# Fitting an antibody to a charged, helical face of a Paenibacillus epimerase

A helical surface that mixes charged and oily side chains poses an awkward chemical problem. Covering the oily parts is favorable, but it can also strip water from neighboring charges, which then need new partners. The target here, a nucleoside-diphosphate sugar epimerase from Paenibacillus (possibly a single domain of it), presented such a surface to an antibody Fv.

Target sequence: MENEFADKYEHLLVEERELTQKIATCEQCVTAVLGCIEQHSDSIHLHTVEDVVGLIHTISSDLQTELLHLRLEKSVMTSKLHAVQL

Starting Fv: VH: QVQLQQSGPRLVRPSQTLSLTCAISGDSVSSSIAPWSWIRQSPSRGLEWLGRTYVGKRIINDYAVSVKSRITVNPDTSRNQFTLQLNSVTPEDTALYYCAREDVEMDAFDIWGQGTLVTVSS VL: QSALTQPASVSGSPGQSITISCTGTSSDIGAFDYVSWYQQHPDKAPKVLLYEVSKRASGVSSRFSGSKSGNTASLTISGLQAEDQADYHCSSDAFGEPFVFGGGTKLTVL

Predicted starting complex, target first:
């Protein structure tokens, strides 16, 4: 018989890893986009770069909000574990 | 009473693989309620979380960004232990290595091994 | 370079109160209320003192207290005693990985 806690906790760990990877990917993309300024300074429209970075920031902010909710869900679930173990 | 006992070589040459073992007594690596971590300590960097393993229906491993390309953490349920492998070491990997149990309610490490000082040197 | 910034050393006299700071960013301490503090005596493993910013681990004296404001967490030791001489480490949840640590603070009791 599977432990209901273990099934939920495993699921949360998988989601946490995916969200962390997505957030890290956003950071890498920002670095790459800013690198375009250095490499192509004579041909880059700076306002467009600012817009692209702003969109990546919006995506990253939404992912961070999801991760905060996930870690709160973990905290609520784990606080019940000590009560059961007593 | 939960105890973590570490073992492994203390001297490793550059470019080789650092391998350490953490044996668990009084608890189970497969308890499904505690992740098991490796943490190292150096004078210049302090404590540094390296990675962890969680044994549920499947094994879930998480690794620190700084070592993700070189690290493997493996549970061994038959021996009730877990291992660290860190590939392609350099002198900057010289540190005191700890294994630790994560208390999931505290979101902190409540049980630590004794530490293993690993020197990476020619 | 540690992800969280702590002073390298602090000192105090027996009976005084001292505070050790731990400064991060909006991606760790600023975002999460999951800050922990560890005490480490020479040649020994760290021992958890506080978790979730201000909660004391089992058996930890009420002389140890914790707080957080913005991106900075603080450990306060009141009624300083000789046995409090040790290294102190902070940690936090972070967006980039589950745990980040400070560089450590050596407390000297004079």

Every structure and every effect on binding below was computed, not measured. HC and LC mark the antibody's heavy and light chains, and residues without a prefix belong to the target. Numbering runs sequentially along each chain. Each trial was built on, and compared with, the best design so far, called the reference.

## Trial 1: HC G56L and LC F95W

Given HC G56L and LC F95W, the model expected much weaker binding. In the reference, LC F95 in CDR-L3 rested against Q64, L67 and L68, while HC G56 in CDR-H2 only grazed E10. The variant could not be placed reliably on the target. Both edits added bulk, so crowding was a plausible cause, but neither could be singled out.

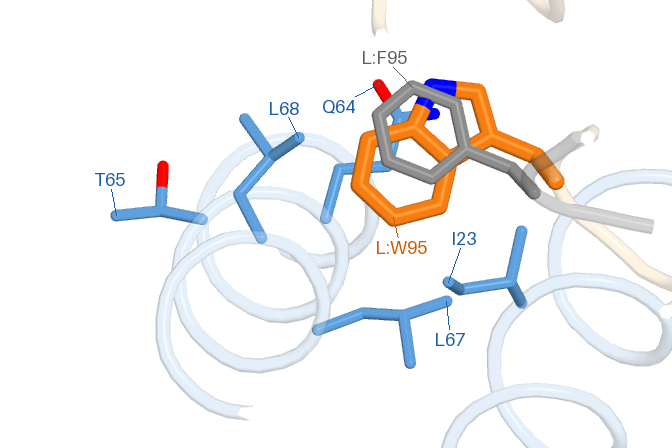
LC F95W laid onto the reference pose near Q64, L67 and L68, with the old side chain gray, the new one orange and target residues blue. Here and below, any dashes link polar atoms that lie close in one sampled model; some don't hold up in repeat predictions, and the text doesn't count them.

## Trial 2: HC I33L and HC Y54F

With HC I33L and HC Y54F, predicted affinity stayed about level, and the reference stood. HC L33 in CDR-H1 kept the contact with F5 and also reached L81, while neighboring HC S32 settled against A6. HC F54 covered Y9, E10 and L13 just as the tyrosine had, suggesting that the ring mattered more than its hydroxyl.

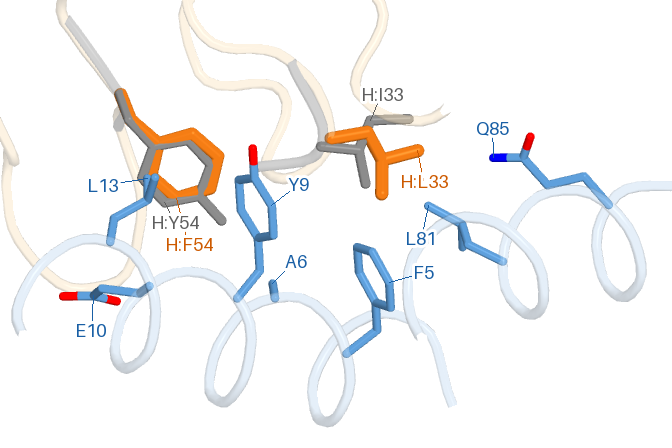
HC Y54F and HC I33L beside F5, Y9, E10, L13 and L81.

## Trial 3: HC E102Y, LC A94V and LC E97D

HC E102Y, LC A94V and LC E97D produced weaker predicted binding. LC A94 had made a backbone hydrogen bond to R71. The other two positions were peripheral, with HC E102 brushing Y9 and LC E97 brushing T20 and R71. A branched valine may have disturbed the loop's backbone, but no dependable structure emerged to check that idea.

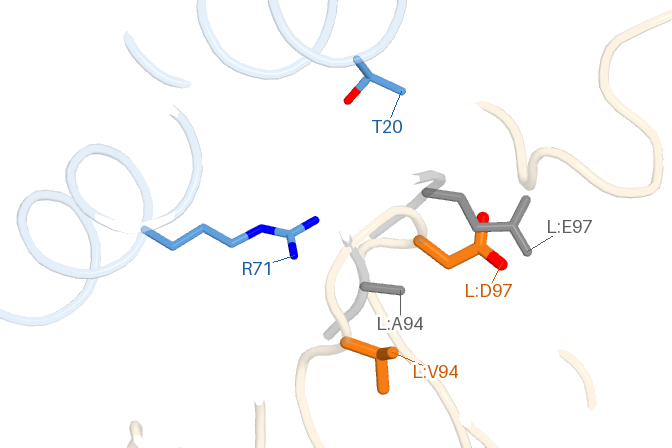
LC A94V and LC E97D near T20 and R71.

## Trial 4: HC I60F and LC F32I

For HC I60F with LC F32I, the model expected a large loss of binding. HC I60 had lain against E10 and V14, and LC F32 in CDR-L1 against L68 and R71. Both positions stayed hydrophobic, so shape was the likelier problem: a flat ring and a branched chain fill space differently. The variant's own contacts remained uncertain.

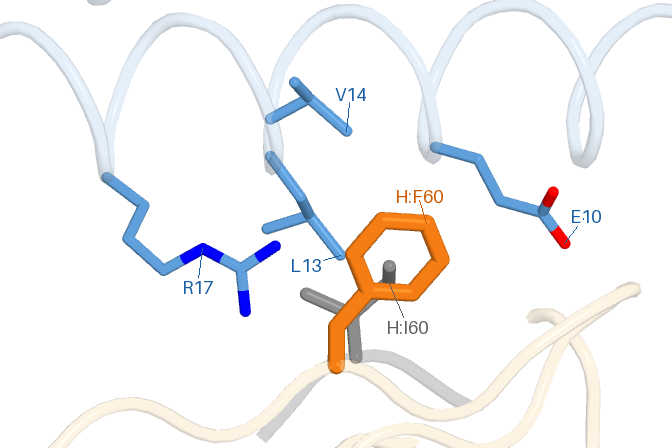
HC I60F among E10, L13, V14 and R17.

## Trial 5: HC S32G and HC E105V

Predicted affinity was essentially retained after HC S32G and HC E105V, and neither edit was carried forward. HC position 32 skimmed F5 and A6 either way. HC E105 in CDR-H3 had leaned on H82 and hydrogen-bonded to it, whereas valine gave up the bond and touched both H82 and T78. The added packing may have offset the lost polar interaction.

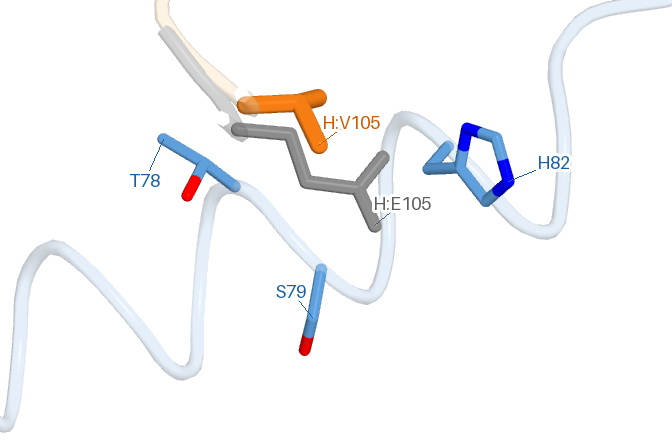
HC E105V next to T78, S79 and H82.

## Trial 6: HC R58W and HC I60K

Combining HC R58W with HC I60K produced far weaker modelled binding. HC R58 had held E10 through packing, a salt bridge and a backbone hydrogen bond, and HC I60 had covered E10 and V14. No trustworthy pose was found. Lysine may have been a poor partner for nonpolar V14, or tryptophan too large for its spot.

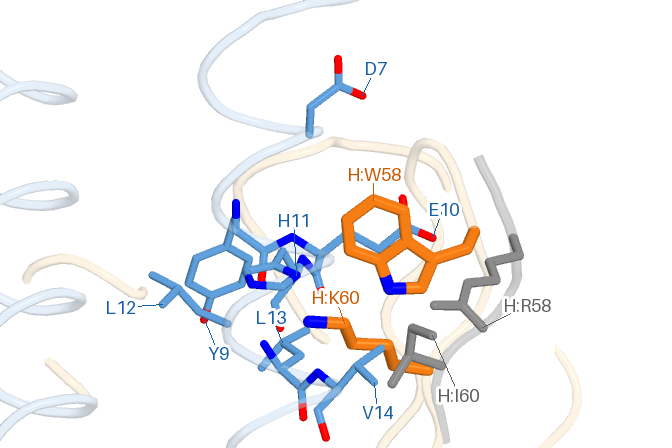
HC I60K and HC R58W laid onto the reference pose near D7, E10, H11 and V14.

## Trial 7: HC I33V, HC R52T and HC Y54R

Given HC I33V, HC R52T and HC Y54R, binding was expected to fall sharply. The edits shortened the side chain touching F5, removed the arginine that paired with E16, and put a flexible cation where a ring had met Y9, E10 and L13. HC R52 had also sat near the like-charged K74, but any relief from that repulsion was apparently outweighed. The model could not settle on a bound arrangement.

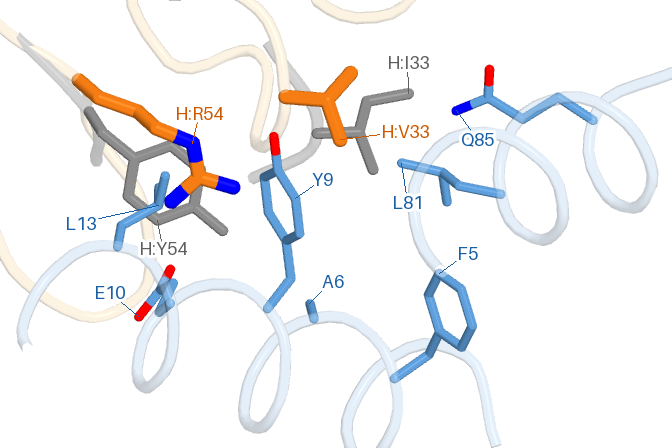
HC Y54R and HC I33V with F5, Y9, E10 and L13.

## Trial 8: HC G56H and HC I60R

With HC G56H and HC I60R, computed affinity dropped far below the reference. Again, a larger residue replaced the glycine beside E10, and a positive charge replaced the isoleucine on V14. Glycine permits backbone shapes that other residues resist, so either edit could have upset CDR-H2. Without a reliable pose, both explanations remained guesses.

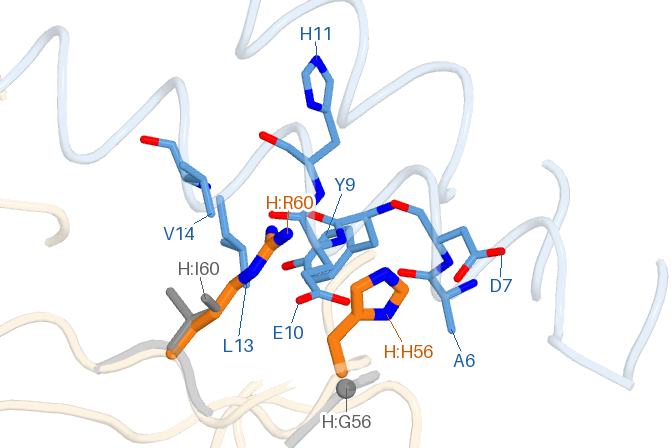
HC I60R and HC G56H overlaid on the reference pose beside D7, E10 and V14.

## Trial 9: HC D107E and LC D93A

HC D107E and LC D93A produced tighter predicted binding, and both entered the reference. HC D107 in CDR-H3 had made no consistent target contact, while the longer glutamate just reached K74. LC D93 had pressed against R71 and formed a salt bridge with it, which alanine reduced to a glancing touch.

These contacts did not readily explain the gain. Perhaps the old salt bridge had not repaid the cost of dehydrating the aspartate, or perhaps bringing an acid toward K74 helped.

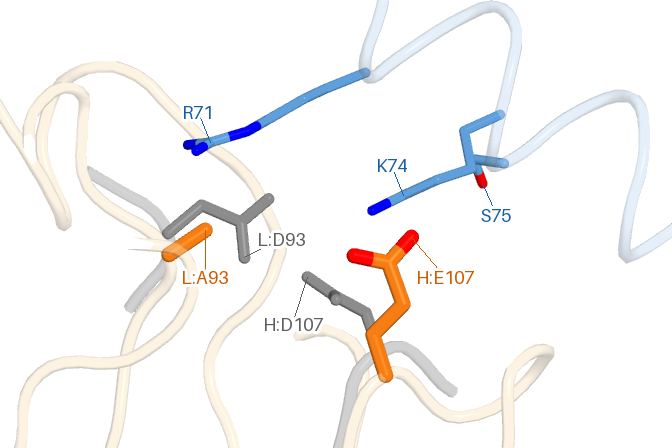
LC D93A and HC D107E near R71, K74 and S75.

## Trial 10: HC Y54L and LC F95R

For HC Y54L with LC F95R, the model expected greatly diminished binding. Each chain lost an aromatic ring, one from the patch around Y9 and L13 and the other from L67 and L68. Leucine lacks a ring's broad face, and arginine would bring charge to an oily patch. Either could have hurt, though the new contacts could not be established.

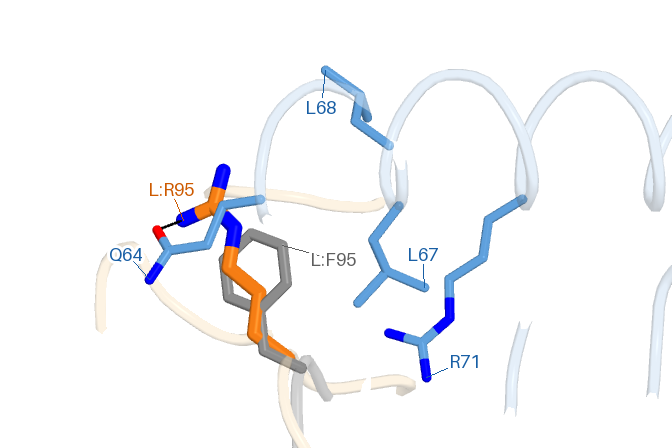
LC F95R beside Q64, L67, L68 and R71.

## Trial 11: HC S32I and HC E105P

Predicted affinity fell below the reference with HC S32I and HC E105P. Where HC S32 had rested on A6, isoleucine spread across E2, F5 and A6. HC P105 still touched H82 but lost the hydrogen bond. Valine had lost that bond in trial 5 with no net penalty, so proline's rigidity or the extra bulk at HC position 32 seemed likelier causes.

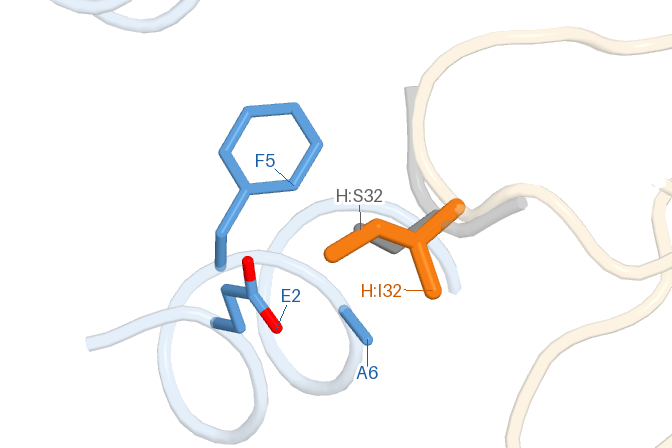
HC S32I alongside E2, F5 and A6.

## Trial 12: HC Y54V and LC E97Y

HC Y54V and LC E97Y produced much weaker computed binding. HC Y54 had spanned Y9, E10 and L13, but valine reached only L13. The salt bridge from HC R58 to E10 also disappeared, although HC D62 gained contact with R17. LC Y97 remained marginal, grazing T20 as well as R71. The lost coverage pointed to the valine as the more probable cause.

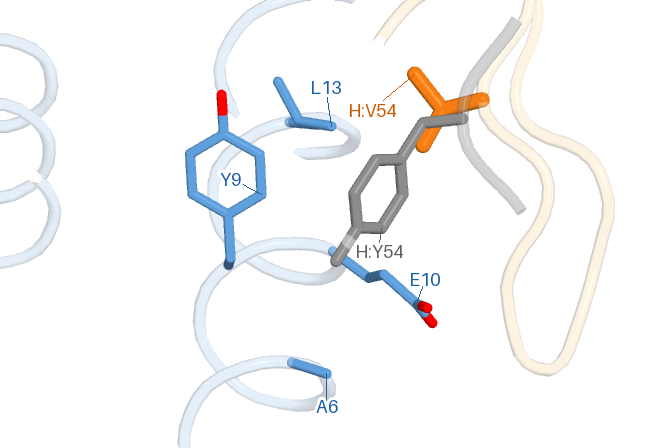
HC Y54V with A6, Y9, E10 and L13.

## Trial 13: HC I33R, HC Y54K and HC E105R

Given HC I33R, HC Y54K and HC E105R, the model expected far poorer binding. Positive charges replaced the isoleucine on F5 and L81, the ring on Y9, E10 and L13, and the acid bonded to H82. No convincing complex resulted. Despite the acidic residues nearby, charge was probably no substitute for nonpolar packing.

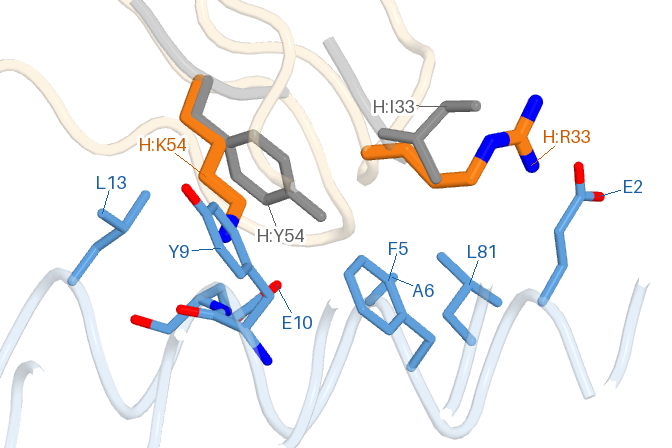
HC I33R and HC Y54K laid onto the reference pose near F5, Y9, E10, L13 and L81.

## Trial 14: HC I60F and LC Y34S

With HC I60F and LC Y34S, modelled affinity declined. In this reference HC I60 lay against V14, and phenylalanine added E10, while HC I33 gained Y9. However, HC K57 stopped packing against D7, and HC R58 lost its salt bridge to E10, as though the ring had displaced the loop. LC Y34 had lightly touched R71 and S75, and serine held neither, so both edits remained suspects.

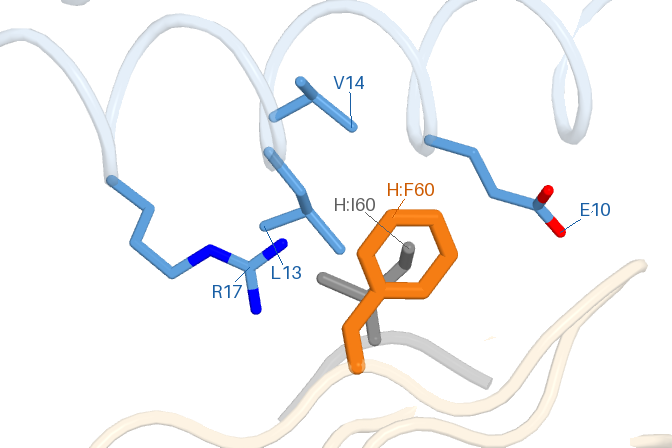
HC I60F near E10, L13, V14 and R17.

## Trial 15: HC Y54G and LC F95D

HC Y54G and LC F95D produced a steep fall in predicted binding. Glycine left no side chain to cover Y9, E10 and L13, and aspartate offered a charge where a ring had met L67 and L68. The variant's placement was unresolved, but the result echoed trial 10, which had removed the same rings.

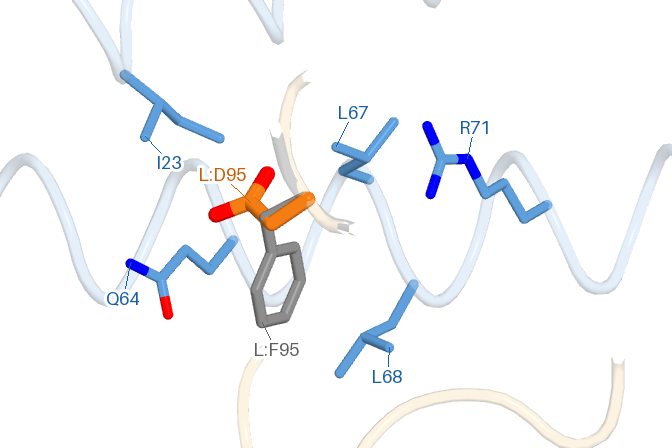
LC F95D overlaid on the reference pose among I23, Q64, L67, L68 and R71.

## Trial 16: HC R58Y, LC Y34S and LC G96Y

Given HC R58Y, LC Y34S and LC G96Y, the model expected improved binding, and all three joined the reference. LC G96 had merely skimmed T20, whereas tyrosine extended CDR-L3 onto A24 and E27. At HC position 58, a backbone hydrogen bond to E10 took the place of the salt bridge. LC S34 again lost touch with R71 and S75.

Elsewhere, HC I33 gained A6 and Y9, HC D62 met R17, and HC K57 lost its packing against D7. The broader coverage plausibly outweighed the losses, though no single edit could take the credit.

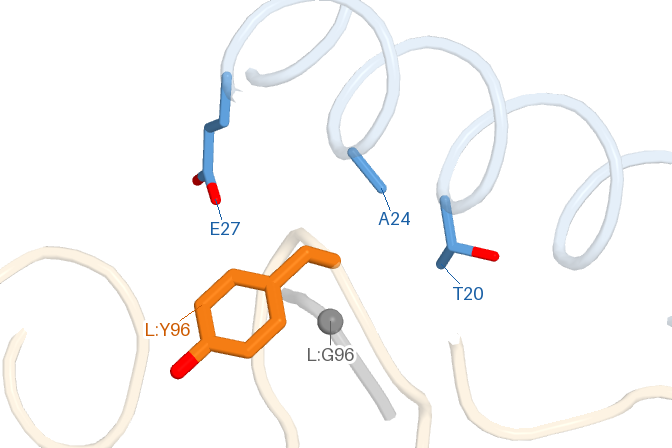
LC G96Y beside T20, A24 and E27.

## Trial 17: LC S34Y and LC Y96T

Predicted affinity rose above the reference with LC S34Y and LC Y96T, and both were kept. Where serine had made no stable contact, the restored LC Y34 lay against R71 and S75 and hydrogen-bonded to the backbone of R71. The smaller LC T96 kept A24 and exchanged E27 for I23, a reasonable partner for threonine's methyl group. HC V104 also gained a backbone hydrogen bond to T78. Either edit, or both, could have improved the fit.

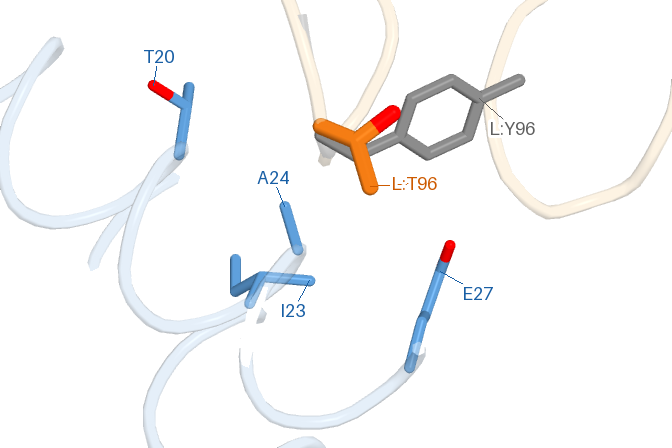
LC Y96T with T20, I23, A24 and E27.

## The overall best design

The trial 17 variant ranked highest, with predicted binding far better than the start. Its net changes were HC R58Y, HC D107E, LC D93A and LC G96T.

Final Fv: VH: QVQLQQSGPRLVRPSQTLSLTCAISGDSVSSSIAPWSWIRQSPSRGLEWLGRTYVGKYIINDYAVSVKSRITVNPDTSRNQFTLQLNSVTPEDTALYYCAREDVEMEAFDIWGQGTLVTVSS VL: QSALTQPASVSGSPGQSITISCTGTSSDIGAFDYVSWYQQHPDKAPKVLLYEVSKRASGVSSRFSGSKSGNTASLTISGLQAEDQADYHCSSAAFTEPFVFGGGTKLTVL

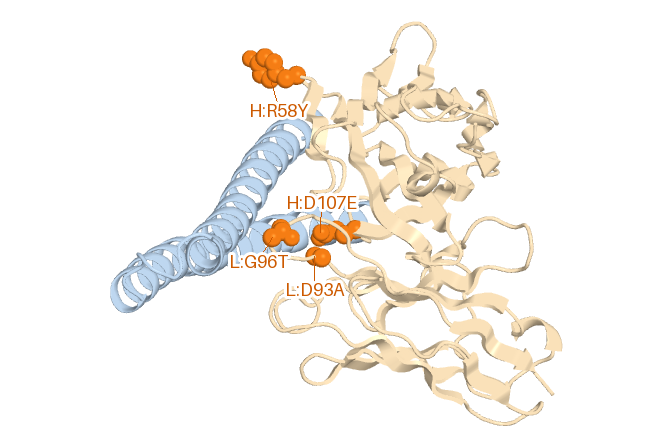
The whole final complex, with the target pale blue, the antibody pale orange and side chains that differ from the start as orange spheres.

## What this target wants from a binder

The predictions favored an aromatic ring at HC position 54, tyrosine or phenylalanine, over Y9, E10 and L13. Around it, the best design placed aliphatic side chains: HC I33 on F5, HC I60 on V14, and HC V104 on Y9 and T78. On the light chain, the favored set was LC F32 and LC F95 around L68, LC Y34 against R71 and S75, and an uncharged side chain at LC position 96 reaching A24.

Charges appeared best placed opposite specific partners. In the final model, HC R52 formed a salt bridge with E16, HC K57 with D7, and HC E107 with K74. Not every such pair was needed, since those made by HC R58 and LC D93 vanished from variants with better predicted binding.

The predictions argued against small or charged replacements for the central rings, positive charge or a bulky ring at HC position 60, and larger residues in place of HC G56. Because those edits always came with others, they are patterns to be wary of rather than isolated effects.